Scientist: How does a small helical binder grip a surface that mixes charged side chains, exposed backbone and hydrophobic patches? That is the problem posed by this site on bacterial spermidine N(1)-acetyltransferase.

The target sequence: MTTSFLEGERLVLRGLTLEDAEGPYPGWLDDEAVCRGNGHHLFPYGREQAREFIRSTWNDRSAVTLAMVLREGQRHIGNVALQHIHPVHRTAEFAILLGDRECWGKGYGREAGLLLCCHGFRALQLHRVGCGTFEDNGGMRGLARALGMKEEGRRRQAVWKDGRYVDVVEFGVLAEEFFEQFGHQGPKE

The starting minibinder, 63 residues long: RSEEYKALKRELEKVHRSFQRYLLYELKLMSPEEQAAFEDESHRKNMETIDKIMAYKKENPND

Computed backbone of the complex, before any changes:
């Protein structure tokens, strides 16, 4: 039995549990196609590494890390997070890993992102949520725009990927902008 | 802009500043029950003020 943290139309977002290390999650970080857009495919990743990460999320107040679970079939399809929560600047960085490739392109990233960003602005009282992604990650760039983010710049040759340096494109959205665009769509009080 | 709008923005700043002090200094001095109560009330005030701001903007789209 898992307790939801945020509830959407098709998704439940909940805290990670050690049971998740026995499911599909460790396999996502071993899947080159899943990791192509985020650079996490540098080292082998197994159940023990997943357990260590899961434990690290339970008491970390600088991040909110949640499992994306489909209501249909209760399937763990990805993880979503607000990271680097800064209480002075009231900022955080949005991150997502949609590990179940069958779920790509179906709007689940947008649903999870809206739920979590809304939580960040409403409950955590953030001023801004940002994210950066590789220049060739069209999926994440599209998601950033779907969350109401504006492109803010490009960090030239900021990461090493596939034998070359690639740029990171930076995005951000301010609380007032988010509420103006999505206020009537607030997924949770 | 109007004085009503400015007052709402100041109210929101107070909520945010109170929550910031809580996270930086006061949280560690509270029981889990006290933390939950503070967070619930702070969230309520935040959303109430934001709702008022959004309602004002809907009625005054050029502000």
């Amino acid at each position: 039995m898992t307790t939801s943290f945020l509830e959407g139309e098709r998704l439940v977002l909940r805290g990670l549990t050690l049971e998740d290390a026995e499911g599909p999650y460790p396999g996502w970080l071993d899947d080159e196609a899943v990791c192509r857009g985020n650079g996490h495919h540098l080292f082998p990743y197994g159940r023990e590494q997943a357990r260590e990460f899961i434990r690290s999320t339970w008491n970390d107040r600088s991040a909110v890390t949640l499992a994306m679970v489909l209501r249909e079939g209760q399937r763990h399809i990805g993880n979503v997070a607000l990271q680097h929560i800064h209480p002075v600047h009231r900022t955080a960085e949005f991150a997502i890993l949609l590990g179940d490739r069958e779920c790509w392109g179906k709007g689940y990233g947008r649903e999870a992102g809206l739920l979590l960003c809304c939580h960040g602005f409403r409950a955590l009282q953030l001023h801004r949520v940002g994210c950066g992604t590789f220049e060739d990650n069209g999926g994440m760039r599209g998601l950033a725009r779907a969350l109401g983010m504006k492109e803010e710049g490009r960090r030239r040759q900021a990461v090493w990927k596939d034998g070359r340096y690639v740029d990171v494109v930076e995005f951000g959205v301010l609380a007032e902008e988010f509420f103006e665009q999505f206020g009537h769509q607030g997924p949770k009080e | 802009r109007s004085e009503e709008y400015k007052a709402l923005k100041r109210e929101l700043e107070k909520v945010h500043r109170s929550f910031q002090r809580y996270l930086l200094y006061e949280l560690k001095l509270m029981s889990p029950e006290e933390q939950a109560a503070f967070e619930d009330e702070s969230h309520r005030k935040n959303m109430e003020t934001i709702d008022k701001i959004m309602a004002y903007k809907k009625e005054n789209p050029n502000d």

Colleague: Every structure and outcome here is a prediction, and none rests on measurement. The binder's first helix lies against target Pro87, Val88, Arg90 and Leu124, and its second against Arg122, Phe179 and Glu180. Both reach target Arg61, Gln125 and Glu176. Each candidate edits the binder and is compared with the reference, the best design so far.

Scientist: What happens with Leu27 to Lys, in the first helix?

Colleague: Predicted binding is about the same, so the reference stays. Leucine rests against target Arg61, whereas lysine puts a like charge beside it. The lack of a clear penalty suggests this contact matters little.

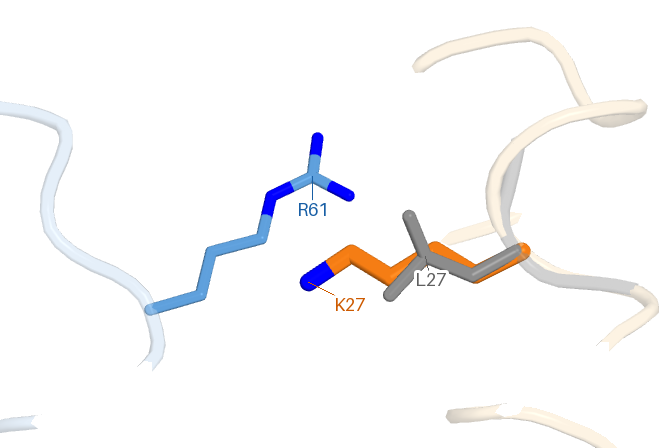
Leu27 to Lys beside target Arg61, with the old side chain gray, the new one orange and target residues blue. These views use one predicted model apiece and draw its polar contacts as dashes; the text follows the consensus of the predictions, so the two can differ.

Scientist: And Lys9 to Arg, earlier in that helix?

Colleague: The modelled interface holds steady, and the edit is not kept. Either positive side chain forms a salt bridge with target Glu176.

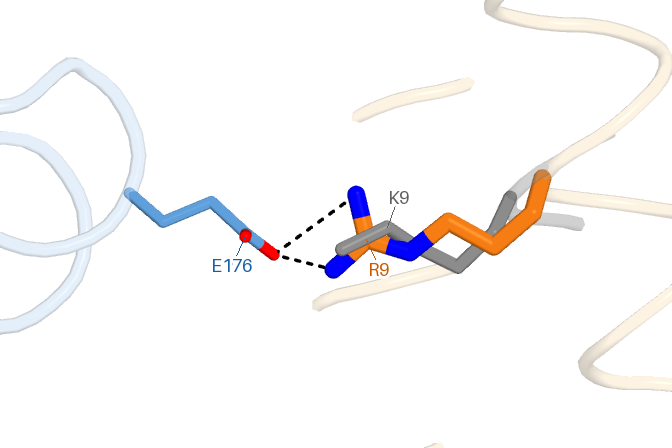
Lys9 to Arg, with target Glu176.

Scientist: What about Met47 to Ala, in the second helix?

Colleague: This is a comparable predicted binder, so Met47 stays. Methionine lies against target Arg122 and alanine scarcely reaches it, which implies that this packing contributes little.

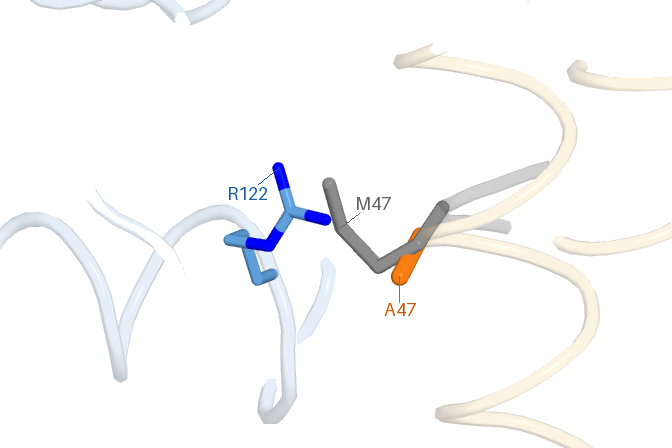
Met47 to Ala, with target Arg122.

Scientist: Suppose Leu27 to Phe comes with Asn46 to Gln and Met54 to Pro in the second helix?

Colleague: The modelled interface deteriorates sharply, with no reliable placement of the binder. In the reference, Asn46 hydrogen-bonds to the backbone of target Arg122, and Met54 covers target Phe179 and Glu180. Proline may disrupt the helix and glutamine may overreach, but no edit is isolated.

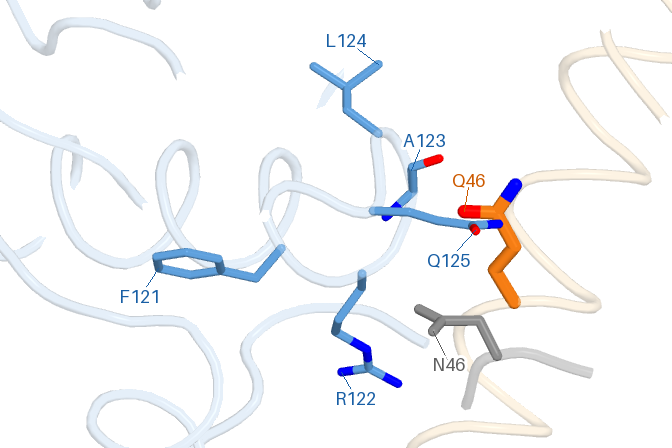
Asn46 to Gln laid onto the reference pose, with target Phe121 through Gln125.

Scientist: And Met54 to Arg alone?

Colleague: That candidate is a poorer predicted binder. Its position is uncertain, so I can only infer that a charged group suits target Phe179 less than nonpolar methionine does, even with Glu180 nearby.

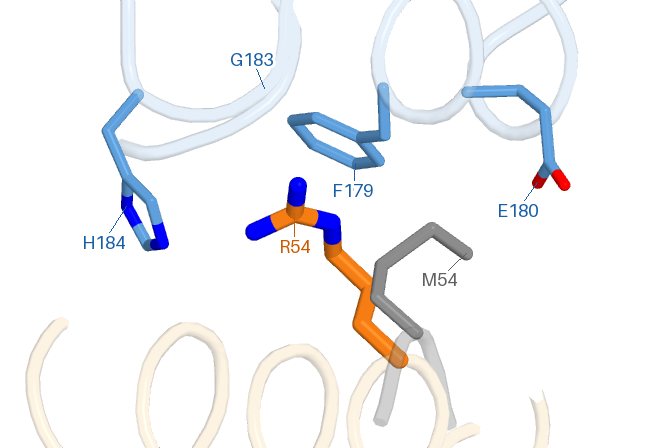
Met54 to Arg, with target Phe179, Glu180 and His184.

Scientist: What of Tyr5 to Ser and Leu24 to Ala in the first helix, plus Ser42 to Thr in the second?

Colleague: It is a far poorer predicted binder, without a dependable pose. The shorter side chains could forfeit Tyr5's hydrogen bond to target Glu176 and Leu24's packing against target Pro87 and Val88. Threonine might crowd Ser42's hydrogen bonds to target Gln125. Any of these could contribute.

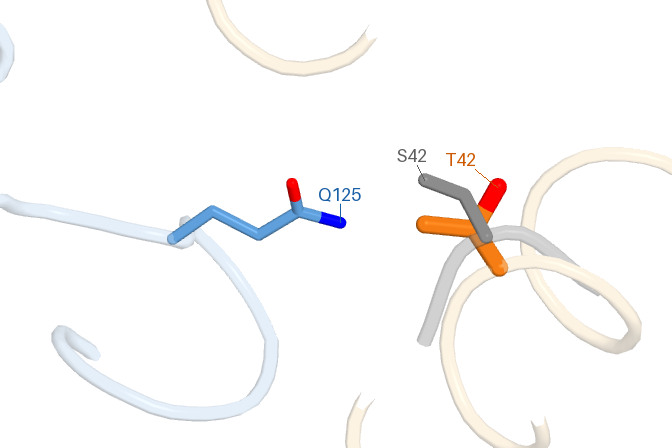
Ser42 to Thr laid onto the reference pose, with target Gln125.

Scientist: How does Gln20 to Ile fare, in the first helix?

Colleague: The modelled interface deteriorates, and the pose becomes uncertain. Glutamine hydrogen-bonds to the target's loop backbone at Pro87 and Val88. Isoleucine's side chain cannot, which probably explains the decline.

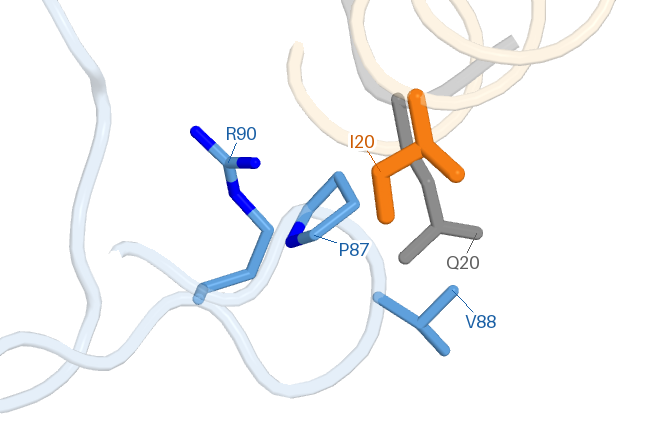
Gln20 to Ile, with target Pro87, Val88 and Arg90.

Scientist: And Gln20 to Met with Asn46 to Arg and Ile50 to Val?

Colleague: The result is a much poorer predicted binder that cannot be placed confidently. Both amides that bond to target backbone are replaced, and Ile50, in the second helix, shrinks where it meets target Phe179. Their separate costs are unknown.

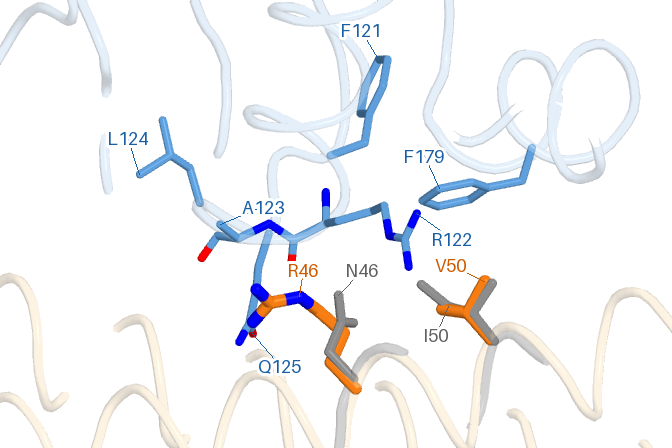
Asn46 to Arg and Ile50 to Val laid onto the reference pose, with target Arg122, Gln125 and Phe179.

Scientist: What about Lys9 to His, Phe19 to Thr and Gln20 to Leu, all in the first helix?

Colleague: The modelled interface deteriorates greatly, leaving no trustworthy pose. In the reference, Phe19 sits against target Leu124 and Gln125. Threonine offers less surface, while the other edits put the Glu176 salt bridge and the loop hydrogen bonds at risk, so the blame may be shared.

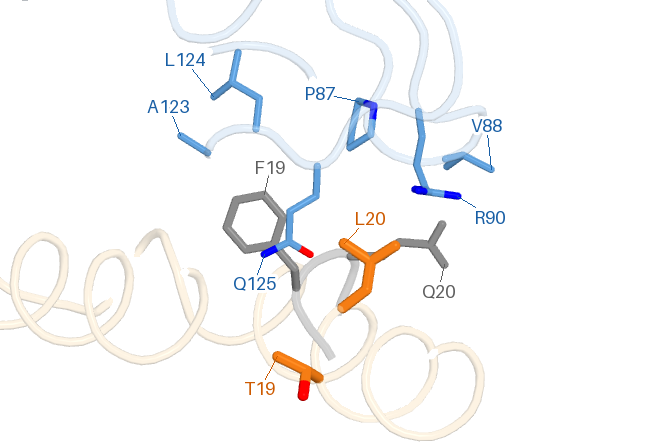
Gln20 to Leu and Phe19 to Thr laid onto the reference pose, with target Pro87, Val88, Leu124 and Gln125.

Scientist: And Val15 to Ile and His16 to Leu in that helix, with Ser42 to Asp?

Colleague: This too is a far poorer predicted binder with no settled placement. Val15 only grazes target Gln125, but His16 lies against it and hydrogen-bonds to target Arg90. Leucine cannot make that bond, and aspartate may disturb Ser42's pairing with Gln125, though neither effect is isolated.

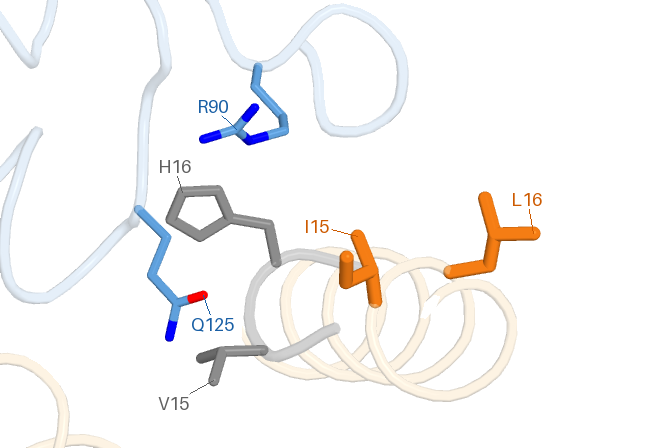
His16 to Leu and Val15 to Ile laid onto the reference pose, with target Arg90 and Gln125.

Scientist: What comes of Leu23 to Ala, Asn46 to Leu and Ile50 to Leu?

Colleague: The modelled interface deteriorates, and its geometry is unclear. Alanine trims a first-helix contact with target Pro87, Leu46 lacks the amide that bonds to target backbone, and Leu50 changes the shape facing target Phe179. I cannot say which matters most.

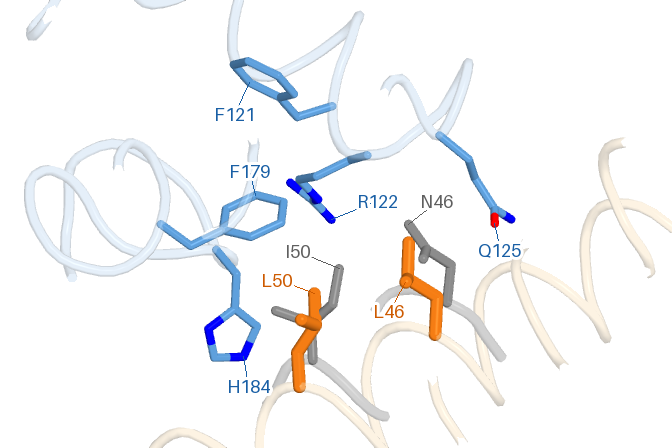
Asn46 to Leu and Ile50 to Leu, with target Arg122, Gln125 and Phe179.

Scientist: And Ile50 to Trp alone?

Colleague: It is a better predicted binder and becomes the reference. Isoleucine touches only target Phe179, while the broad indole ring also reaches Ala175 and Glu176, probably covering that helix more fully. Binder Asn46 gains a hydrogen bond to target Phe121's backbone and binder Lys57 settles against Glu176, although Leu24 loses contact with target Val88.

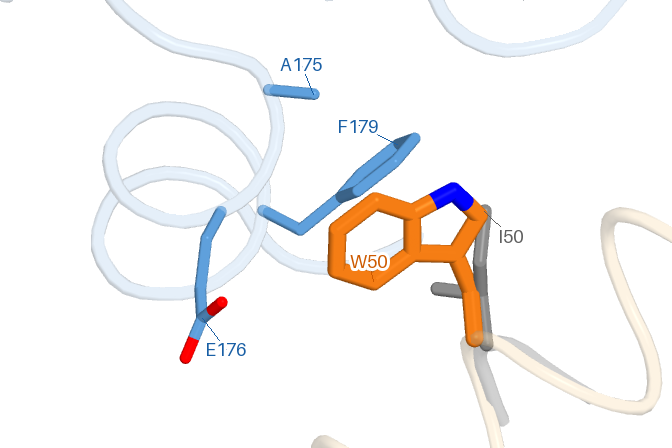
Ile50 to Trp, with target Ala175, Glu176 and Phe179.

Scientist: With Trp50 in place, what about Lys9 to Arg, Asn46 to Glu and Met47 to Ile?

Colleague: That is a poorer predicted binder. Arg9 keeps the salt bridge, but Glu46 loses the hydrogen bonds to target Phe121 and Arg122, plausibly because a carboxylate cannot donate to backbone carbonyls. Ile47 leaves target Phe179 and hardly meets Arg122. Binder Tyr5, Trp50 and Met54 also lose contacts, and no single edit is shown to be responsible.

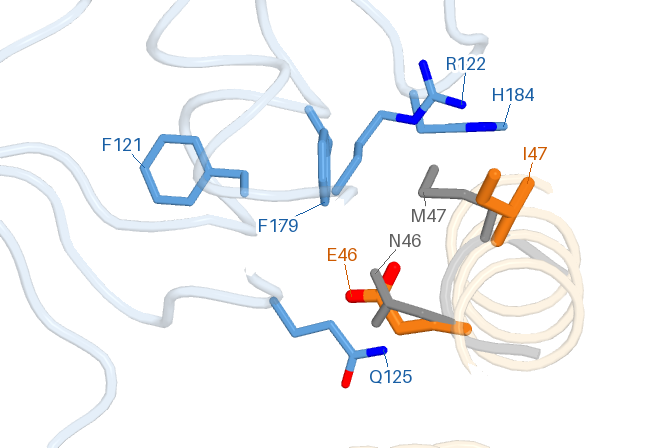
Asn46 to Glu and Met47 to Ile, with target Phe121, Arg122, Gln125 and Phe179.

Scientist: And Met47 to Ile by itself?

Colleague: Predicted binding is essentially unchanged, and the reference stands. Isoleucine contacts target Arg122 but not Phe179, while binder Leu24 regains target Val88. Since Lys9 to Arg is also neutral in the starting design, Asn46 to Glu is the likeliest liability in the previous candidate.

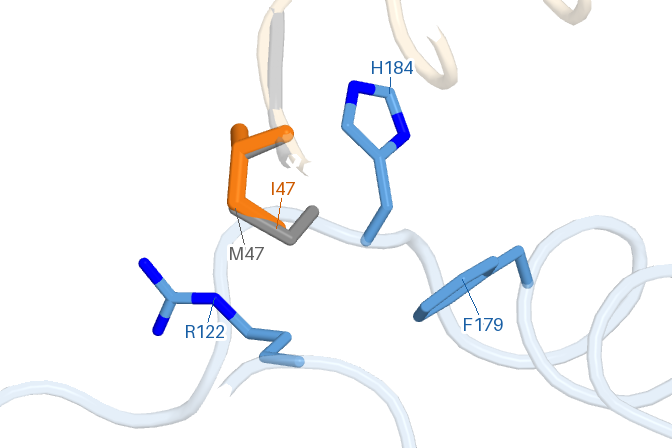
Met47 to Ile, with target Arg122, Phe179 and His184.

Scientist: What about His16 to Gln, with His43 to Glu and Lys58 to Arg in the second helix?

Colleague: The modelled interface improves, and all three edits enter the reference. Gln16 preserves histidine's hydrogen bond to target Arg90 and its packing. Glu43 stays against target Arg122 and Ala123 but loses the hydrogen bond to Arg122's backbone. Position 58 has no stable target contact either way. Binder Leu24 regains Val88, and Lys57 loses its packing against Glu176. A negative charge near Arg122 might help, but the contacts do not clearly explain the gain.

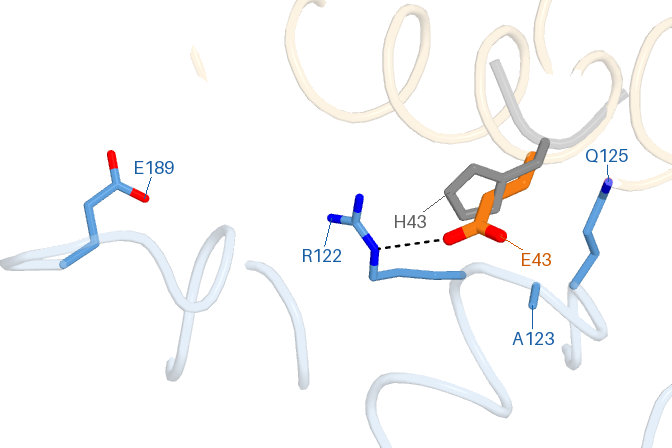
His43 to Glu, with target Arg122, Ala123 and Gln125.

Scientist: And Gln20 to Trp?

Colleague: This candidate is a poorer predicted binder. Tryptophan touches target Ile85, Pro87, Arg90 and Leu124 and hydrogen-bonds to Leu124's backbone, but the bonds to Pro87 and Val88 vanish. Binder Gln16 also loses Arg90, and Leu23 loses Pro87. The bulky ring seems to displace more useful contacts than it adds.

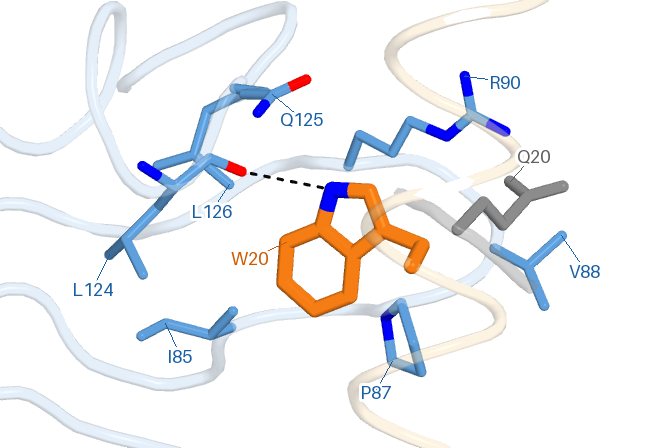
Gln20 to Trp, with target Ile85, Pro87, Val88, Arg90 and Leu124.

Scientist: Which design comes out best overall?

Colleague: The one carrying Ile50 to Trp, His16 to Gln, His43 to Glu and Lys58 to Arg. It is a far better predicted binder than the start, with a confidently modelled interface.

Its sequence: RSEEYKALKRELEKVQRSFQRYLLYELKLMSPEEQAAFEDESERKNMETWDKIMAYKRENPND

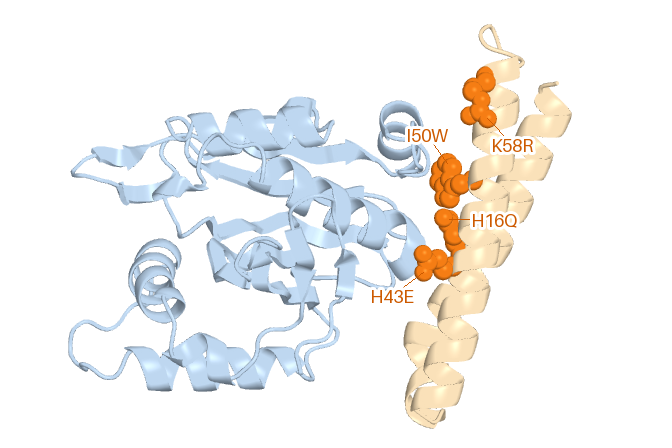
The final complex, with the target pale blue, the binder pale orange and side chains that differ from the start as orange spheres.

Scientist: So what does this target want from a binder?

Colleague: The predictions favor amides that hydrogen-bond to exposed target backbone: Gln20 for Pro87 and Val88, and probably Asn46 for Phe121 and Arg122. Over target Phe179, they favor a large aromatic at binder position 50 and nonpolar methionine at 54.

Less firmly, because these positions change only in combinations, they favor a hydrogen-bonding residue at 16 for target Arg90, small polar Ser42 for target Gln125, and hydrophobic side chains at 19, 23 and 24. Positive residues at 9 and 57 pair with the target's glutamates, while positions 27 and 47 tolerate some variation.

The models argue against hydrophobic replacements at 20, arginine at 54 and, more tentatively, proline there or any replacement of Asn46. Extra bulk appears useful where it extends packing while preserving neighboring hydrogen bonds.